A binder at this site on the tail protein had to cover hydrophobic side chains set among charged and polar ones, across a helix, a strand and nearby loops. Covering such a surface strips water from polar groups, which then need new partners. All structures and binding changes described here came from computation, and none was measured.

The target sequence: MSQAKARIAIETKLAAWAKARNPVLPAFFGIQKADVTKPVYIHGYLLPASARTECLQGDEITYLGLYQVTISCDPSQSISVAESIISEIQSVFPVDSDLGDPLFNGSITDAVEQGPTIVDNSRYNVPVTIPYRGVVST

The starting minibinder, 71 residues long: SYTPDSFRNEADLRAGLDRARELFRQGRYEEAENIIYAANQFIITSPRPLAYAEVAEEFRRLGDRVQAARN

Predicted structure:
């Protein structure tokens, strides 16, 4: 349940930010197929098998996990486009920032991290990882 | 077809989930995926997205099953 809340909270913030960009940044989530005709888009999802439980004493359970955003650019795009998007995502999810609902008590645990660029289908893709935690009362 | 505007509340989401499960059983995976996507878009753009966490998880689990079946 807390992973569902973490996913929703992260995707809500990403969707709002992406829609507010000028031009609007296309954003796709989870199993949704991205529209590869867009010169730039992001695709976000929880990383499979990334979630783990850290036991806390008492009636609280801490969940840790990673959410990945892949920034996909066609080859006509300057790398500065992806670099700007990375910087913006880092600003949306600052370390220790609150993910929302008091019963969930979710937060960003570490800096948003850029991974190595991957070329696929004549696009370059930059993965960005958002580390989070959630605490749920039992 | 389903869009985020097909939903107004949790009851609509539950009806969409039932339909997506039925499509999955029939092997109509792309149609099931479209409902799953539309439901997620409604939830993450709603005023109270965390209120839908339970049905959102059921949609996510169905999505995993649909994706596994297509592979």
């Amino acid at each position: 349940m807390s992973q569902a809340k973490a996913r929703i909270a992260i995707e809500t913030k990403l969707a709002a930010w992406a829609k507010a960009r000028n031009p609007v940044l296309p954003a796709f989530f989870g199993i949704q197929k991205a529209d590869v005709t867009k010169p730039v888009y992001i695709h976000g999802y929880l990383l499979p098998a990334s979630a783990r439980t850290e036991c806390l004493q008492g009636d609280e359970i801490t969940y840790l996990g990673l959410y990945q955003v892949t920034i996909s650019c066609d080859p006509s795009q300057s790398i500065s486009v992806a670099e700007s998007i990375i910087s913006e995502i880092q600003s949306v999810f600052p370390v220790d920032s609150d993910l929302g609902d008091p019963l969930f008590n979710g937060s960003i645990t570490d800096a948003v991290e850029q991974g190595p660029t991957i070329v696929d289908n004549s696009r370059y893709n930059v993965p960005v990882t958002i580390p989070y935690r959630g605490v749920v009362s039992t | 077809s389903y869009t985020p505007d097909s939903f107004r509340n949790e009851a609509d989401l539950r009806a969409g989930l039932d339909r997506a499960r039925e499509l999955f059983r029939q092997g109509r995976y792309e149609e099931a995926e479209n409902i799953i996507y539309a439901a997620n878009q409604f939830i993450i753009t709603s005023p109270r997205p965390l209120a839908y966490a339970e049905v959102a998880e059921e949609f996510r689990r169905l999505g995993d099953r649909v994706q596994a079946a297509r592979n």

The binder's second and third helices faced the target helix around Ile8 and reached the target loop carrying Ile31 and Gln32. Each variant was made by editing the parent, meaning the best binder so far.

The first variant combined Tyr37 to His, Leu50 to Ile and Ala53 to Tyr. Tyr37 had touched target Gln32, Leu50 target Lys5, Ile8 and Asp101, and Ala53 target Lys5. Predicted binding was greatly reduced, and the edits were dropped. No reliable complex emerged. A tyrosine may have been too bulky at 53, but the edits' effects could not be separated.

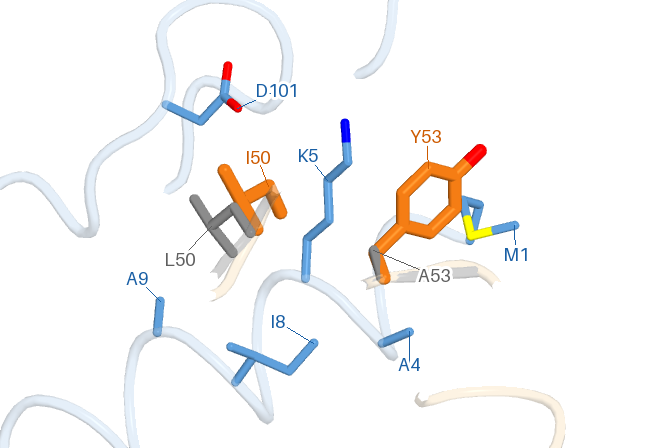
Leu50 to Ile and Ala53 to Tyr, overlaid on the parent's pose near target Lys5, Ile8 and Asp101, with old side chains gray, new ones orange and target residues blue. These views use one predicted model apiece and draw its polar contacts as dashes; the discussion ignores those that don't recur across predictions.

Leu50 to Ile was then made alone, at the third-helix position facing target Lys5, Ile8 and Asp101. Predicted binding was essentially unchanged, so the parent stayed. Isoleucine kept target Lys5 and Asp101 and traded Ile8 for Phe104, apparently an even exchange. This suggested that the previous loss involved the other edits.

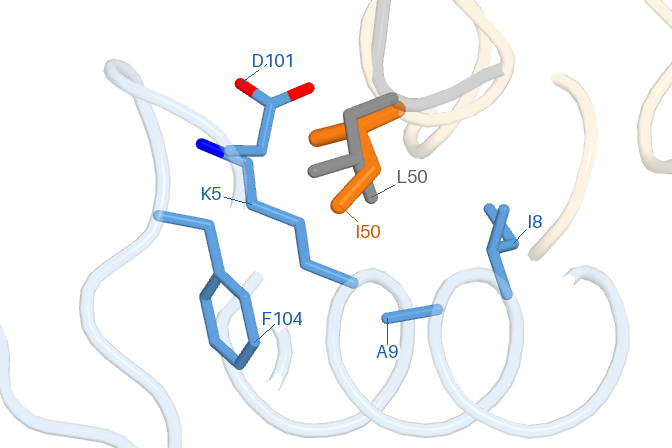
Leu50 to Ile beside target Lys5, Ile8, Asp101 and Phe104.

Pro49 to Phe came with Arg70 to Glu. Pro49 had rested against target Ile8 and Thr12, while Arg70 had no consistent contact. The pair gave a large predicted loss and was discarded. The model could not place the binder with confidence, perhaps because the aromatic ring outgrew the space that proline filled.

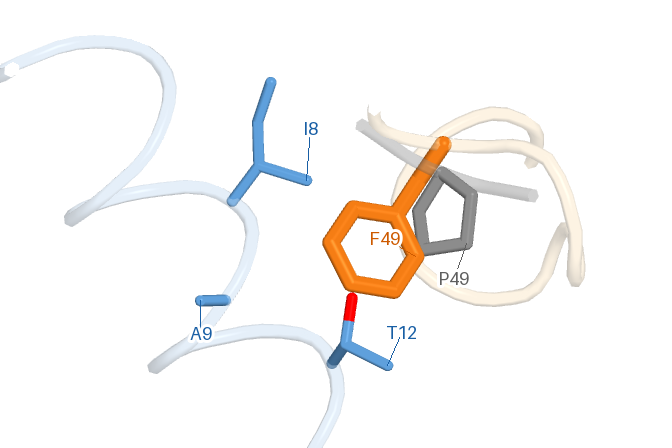
Pro49 to Phe, overlaid on the parent's pose near target Ile8, Ala9 and Thr12.

Tyr37 to Gly removed a second-helix ring that had lain against target Gln32. This variant was more likely to bind, by the model, and became the parent. Gly37 only grazed target Ile31 and Gln32, but binder Val66 now reached Ile31. Removing bulk probably let the target loop settle closer, outweighing glycine's usual cost to a helix.

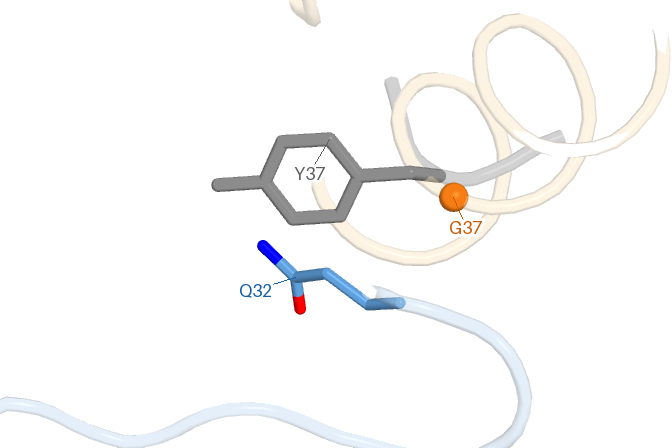
Tyr37 to Gly beside target Gln32.

Glu33 to Phe altered a second-helix residue that leaned on target Ile31. Predicted binding was sharply reduced, and the parent was retained. No dependable pose was found. Although phenylalanine is a natural partner for isoleucine, its rigid ring may not have fitted where the flexible glutamate had.

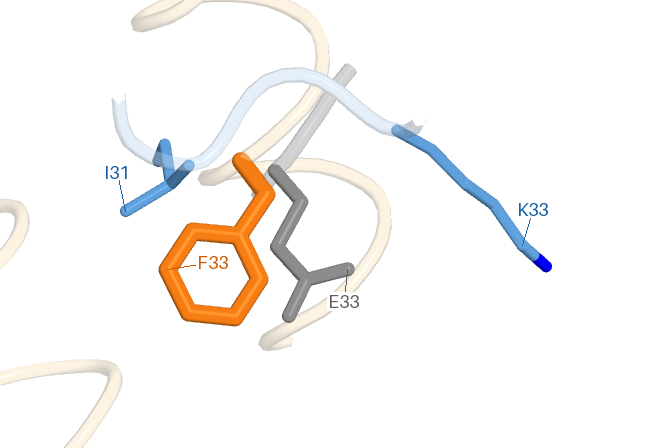
Glu33 to Phe beside target Ile31 and Lys33.

Asn40 to Glu replaced a second-helix amide that hydrogen-bonded to target Arg7 and Glu11. The result was a large predicted loss, and the parent stayed. The binder's placement became uncertain. An amide can both donate and accept hydrogen bonds, whereas a carboxylate might attract the arginine but repel the glutamate, a trade this parent apparently could not support.

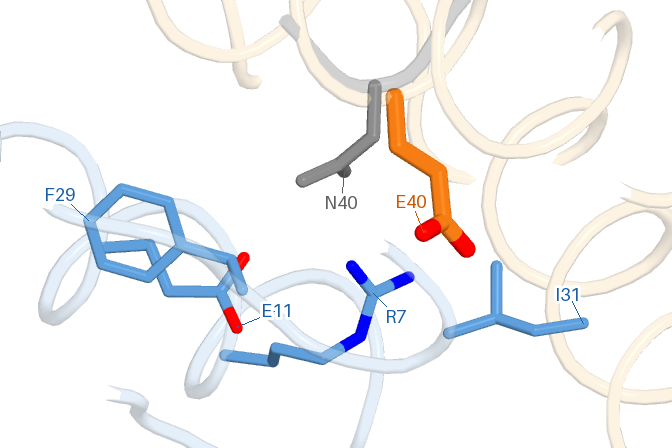
Asn40 to Glu beside target Arg7, Glu11 and Phe29.

Ile44 to Thr changed a second-helix residue that nestled against target Glu11, Ala15 and Phe29 and made a backbone hydrogen bond to target Thr12. By the model, the variant was far less likely to bind, and it was set aside. It had no well-defined pose. The smaller, more polar threonine probably covered this patch poorly.

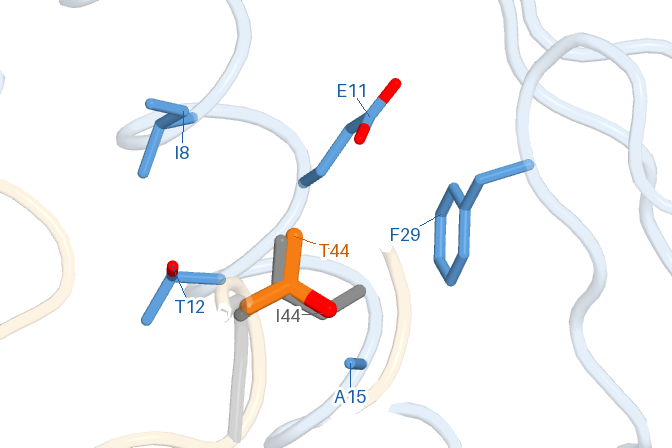
Ile44 to Thr, overlaid on the parent's pose near target Glu11, Thr12, Ala15 and Phe29.

On the third helix, Glu57 to Tyr replaced a side chain touching target Ala4. A large predicted loss left the parent in place. There was no trustworthy complex to explain it, though either added bulk or lost charge could have mattered.

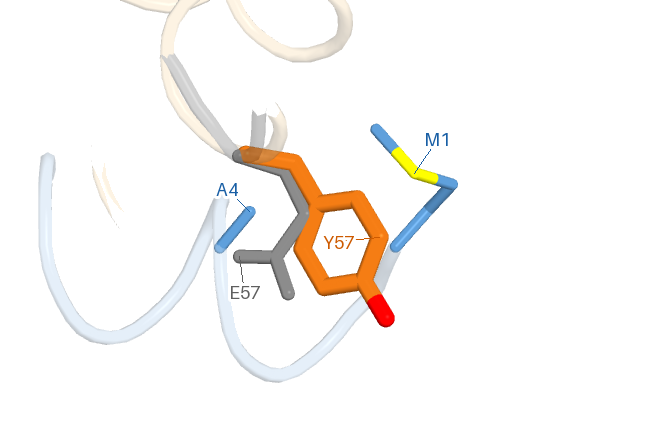
Glu57 to Tyr, overlaid on the parent's pose near target Met1 and Ala4.

Gly37 to Tyr was paired with Glu54 to Asp. Gly37 had brushed target Ile31 and Gln32, and Glu54 had no lasting contact in this parent. Predicted binding was reduced, so neither edit was kept. Tyr37 lay against both loop residues and hydrogen-bonded to the backbone of target Lys33, while Asp54 touched target Met1. However, binder Val66 lost target Ile31, suggesting that a close fit to the loop mattered more than the added contacts.

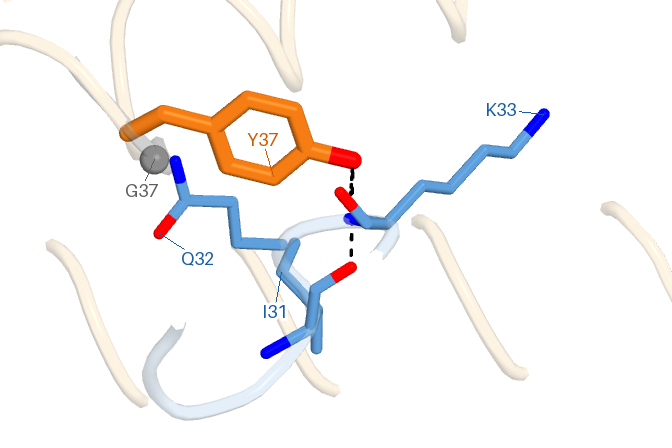
Gly37 to Tyr beside target Ile31, Gln32 and Lys33.

Pro49 to Ile changed the residue early in the third helix that met target Ile8 and Thr12. The model rated this variant much less likely to bind, and proline was kept. No convincing complex formed. Hydrophobicity alone seemed insufficient, and proline's compact ring or its restraint of the backbone may have been needed.

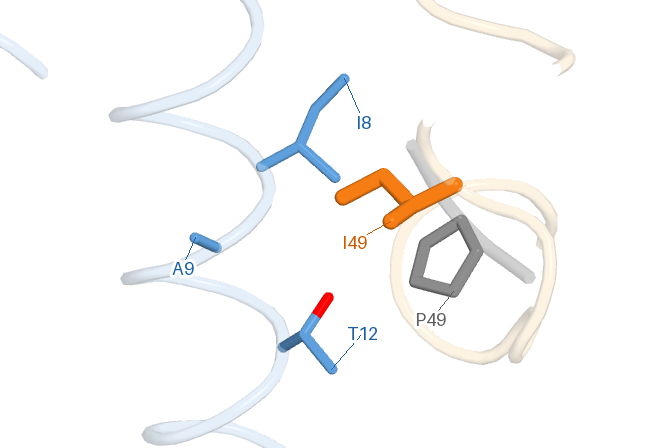
Pro49 to Ile, overlaid on the parent's pose near target Ile8, Ala9 and Thr12.

Ile44 to His put an imidazole where isoleucine had covered target Glu11, Ala15 and Phe29. Predicted binding was greatly reduced, and the edit was dropped. The pose was unresolved, but a flat, polar ring was plausibly a poor substitute for a branched hydrocarbon.

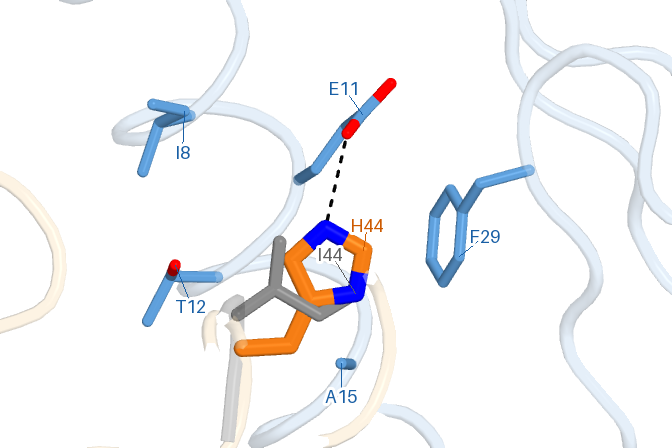
Ile44 to His beside target Glu11, Thr12, Ala15 and Phe29.

Glu30 to Lys and Pro49 to Lys were made together. Glu30 had formed a salt bridge with target Lys33, and Pro49 had contacted target Ile8 and Thr12. They brought a large predicted loss and were not kept. The binder could not be reliably positioned. Charge repulsion at 30, the missing proline, or both could have been responsible.

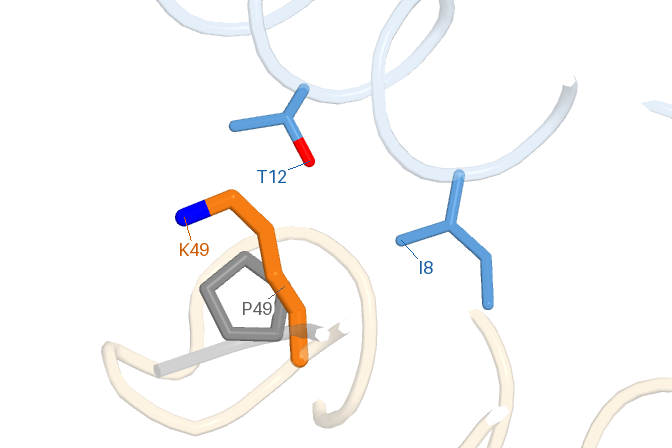
Pro49 to Lys beside target Ile8 and Thr12.

Asn40 to Glu was combined with Arg60 to Tyr. Asn40 had hydrogen-bonded to target Arg7 and Glu11, while Arg60, on the third helix, had only skimmed target Arg7. Predicted binding was improved, making this the parent. Glu40 formed a salt bridge with target Arg7, and Tyr60 spread over target Ala4, Arg7 and Ile8, although binder Ile44 lost its backbone hydrogen bond to target Thr12. Since Glu40 alone had been strongly disfavored, Tyr60 made the difference, perhaps by adding nonpolar contact and removing a positive charge near the target arginine. Tyr60 was never tried with Asn40, so the glutamate's own contribution remained unknown.

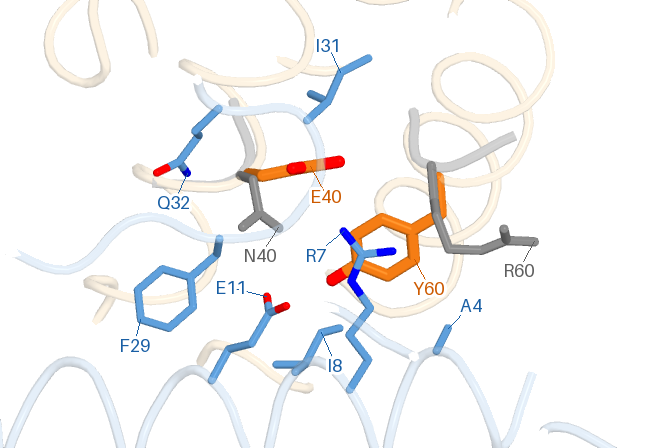
Asn40 to Glu and Arg60 to Tyr beside target Ala4, Arg7, Ile8 and Glu11.

Glu33 to Lys, Gln41 to Phe and Ile44 to Val all lay on the second helix. Glu33 had touched target Ile31, Gln41 had hydrogen-bonded to target Gln32, and Ile44 had met target Glu11 and Phe29. The predicted loss was large, and the parent stayed. Lys33 and Val44 of the binder kept those partners, but Phe41 scarcely reached target Gln32. The lost hydrogen bond was one possible cause, alongside the reversed charge and valine's smaller size.

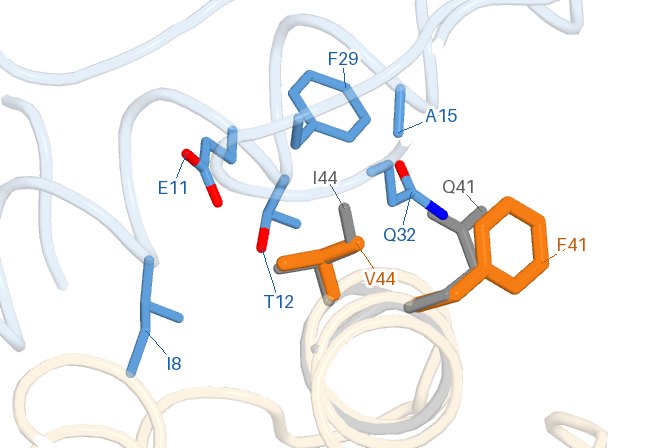
Ile44 to Val and Gln41 to Phe beside target Glu11, Phe29 and Gln32.

Another variant carried Gln41 to Ser, Gly63 to Ala and Ala68 to Glu. Gln41 had hydrogen-bonded to target Gln32, Gly63 had grazed target Ile31, and Ala68 had no regular partner. A predicted gain made this the parent. Ser41 kept the hydrogen bond, Ala63 rested on target Ile31, and Glu68 made no persistent contact. Binder Gly37 gained a backbone hydrogen bond to target Gln32, and Ile44 regained target Ala15. The shorter serine may have allowed a closer approach while alanine filled a gap and steadied the helix, but no edit was tested alone.

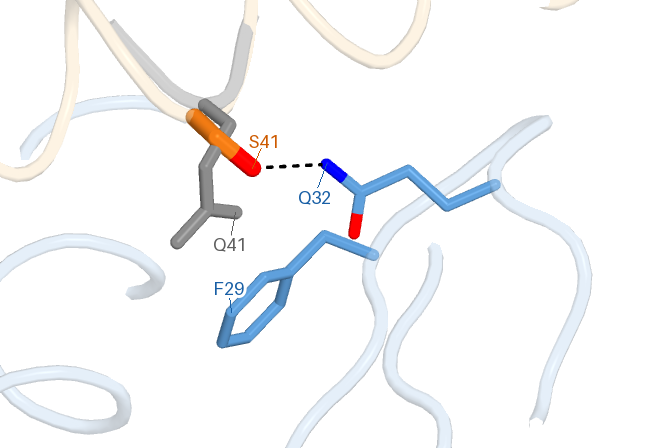
Gln41 to Ser beside target Phe29 and Gln32.

Gly37 to Asn, Ile44 to Ser and Tyr60 to Ser came next. Gly37 had made the backbone hydrogen bond to target Gln32, Ile44 had covered target Glu11, Ala15 and Phe29, and Tyr60 had covered target Ala4, Arg7 and Ile8. Predicted binding was steeply reduced, and the edits were discarded. No credible pose remained. The serines probably gave up too much nonpolar surface, and asparagine may have crowded the loop.

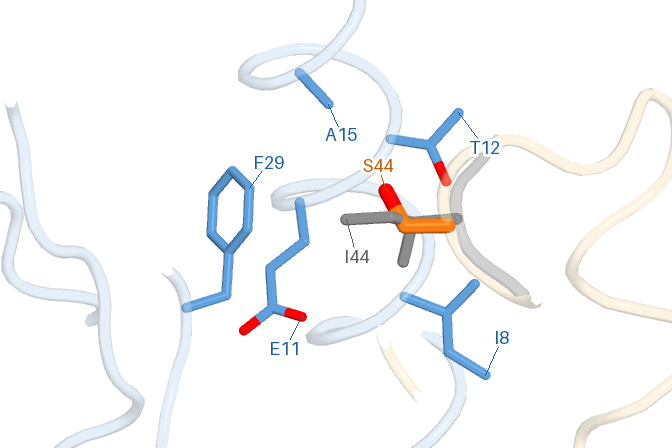
Ile44 to Ser, overlaid on the parent's pose near target Glu11, Ala15 and Phe29.

The best design carried Tyr37 to Gly, Asn40 to Glu, Gln41 to Ser, Arg60 to Tyr, Gly63 to Ala and Ala68 to Glu. By the model, it was far more likely to bind than the start, and its interface was confidently predicted.

Its sequence: SYTPDSFRNEADLRAGLDRARELFRQGRYEEAENIIGAAESFIITSPRPLAYAEVAEEFYRLADRVQEARN

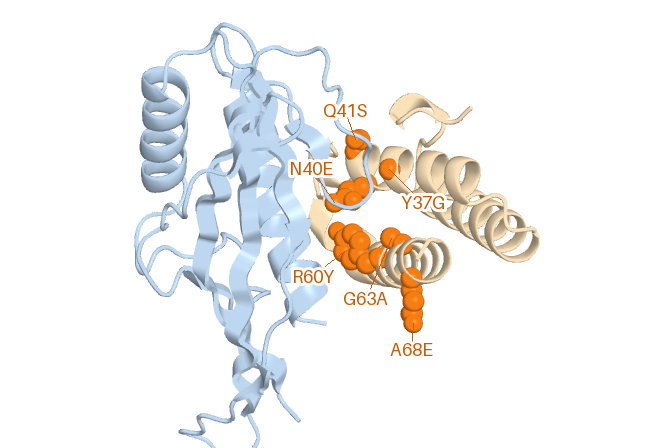
The final complex, with the target pale blue, the binder pale orange and side chains that differ from the start as orange spheres.

Along the target helix, the predictions favored closely fitted nonpolar contact: binder Ile44 against target Ala15 and nearby Phe29, Pro49 against target Thr12, and Tyr60, with Ile43 and Ala56, around target Ile8. Binder position 50 accepted leucine or isoleucine. Glu40 paired with target Arg7 but sat near the like charge of target Glu11, and was favored only alongside Tyr60.

At the target loop, the predictions favored small binder residues, with Gly37 and Ser41 hydrogen-bonding to target Gln32 and Ala63 joining Val66 on target Ile31. Acidic Glu30 stayed opposite target Lys33. The model argued against aromatic rings at binder positions 33, 37 and 57, and against every variant that replaced Ile44 or Pro49.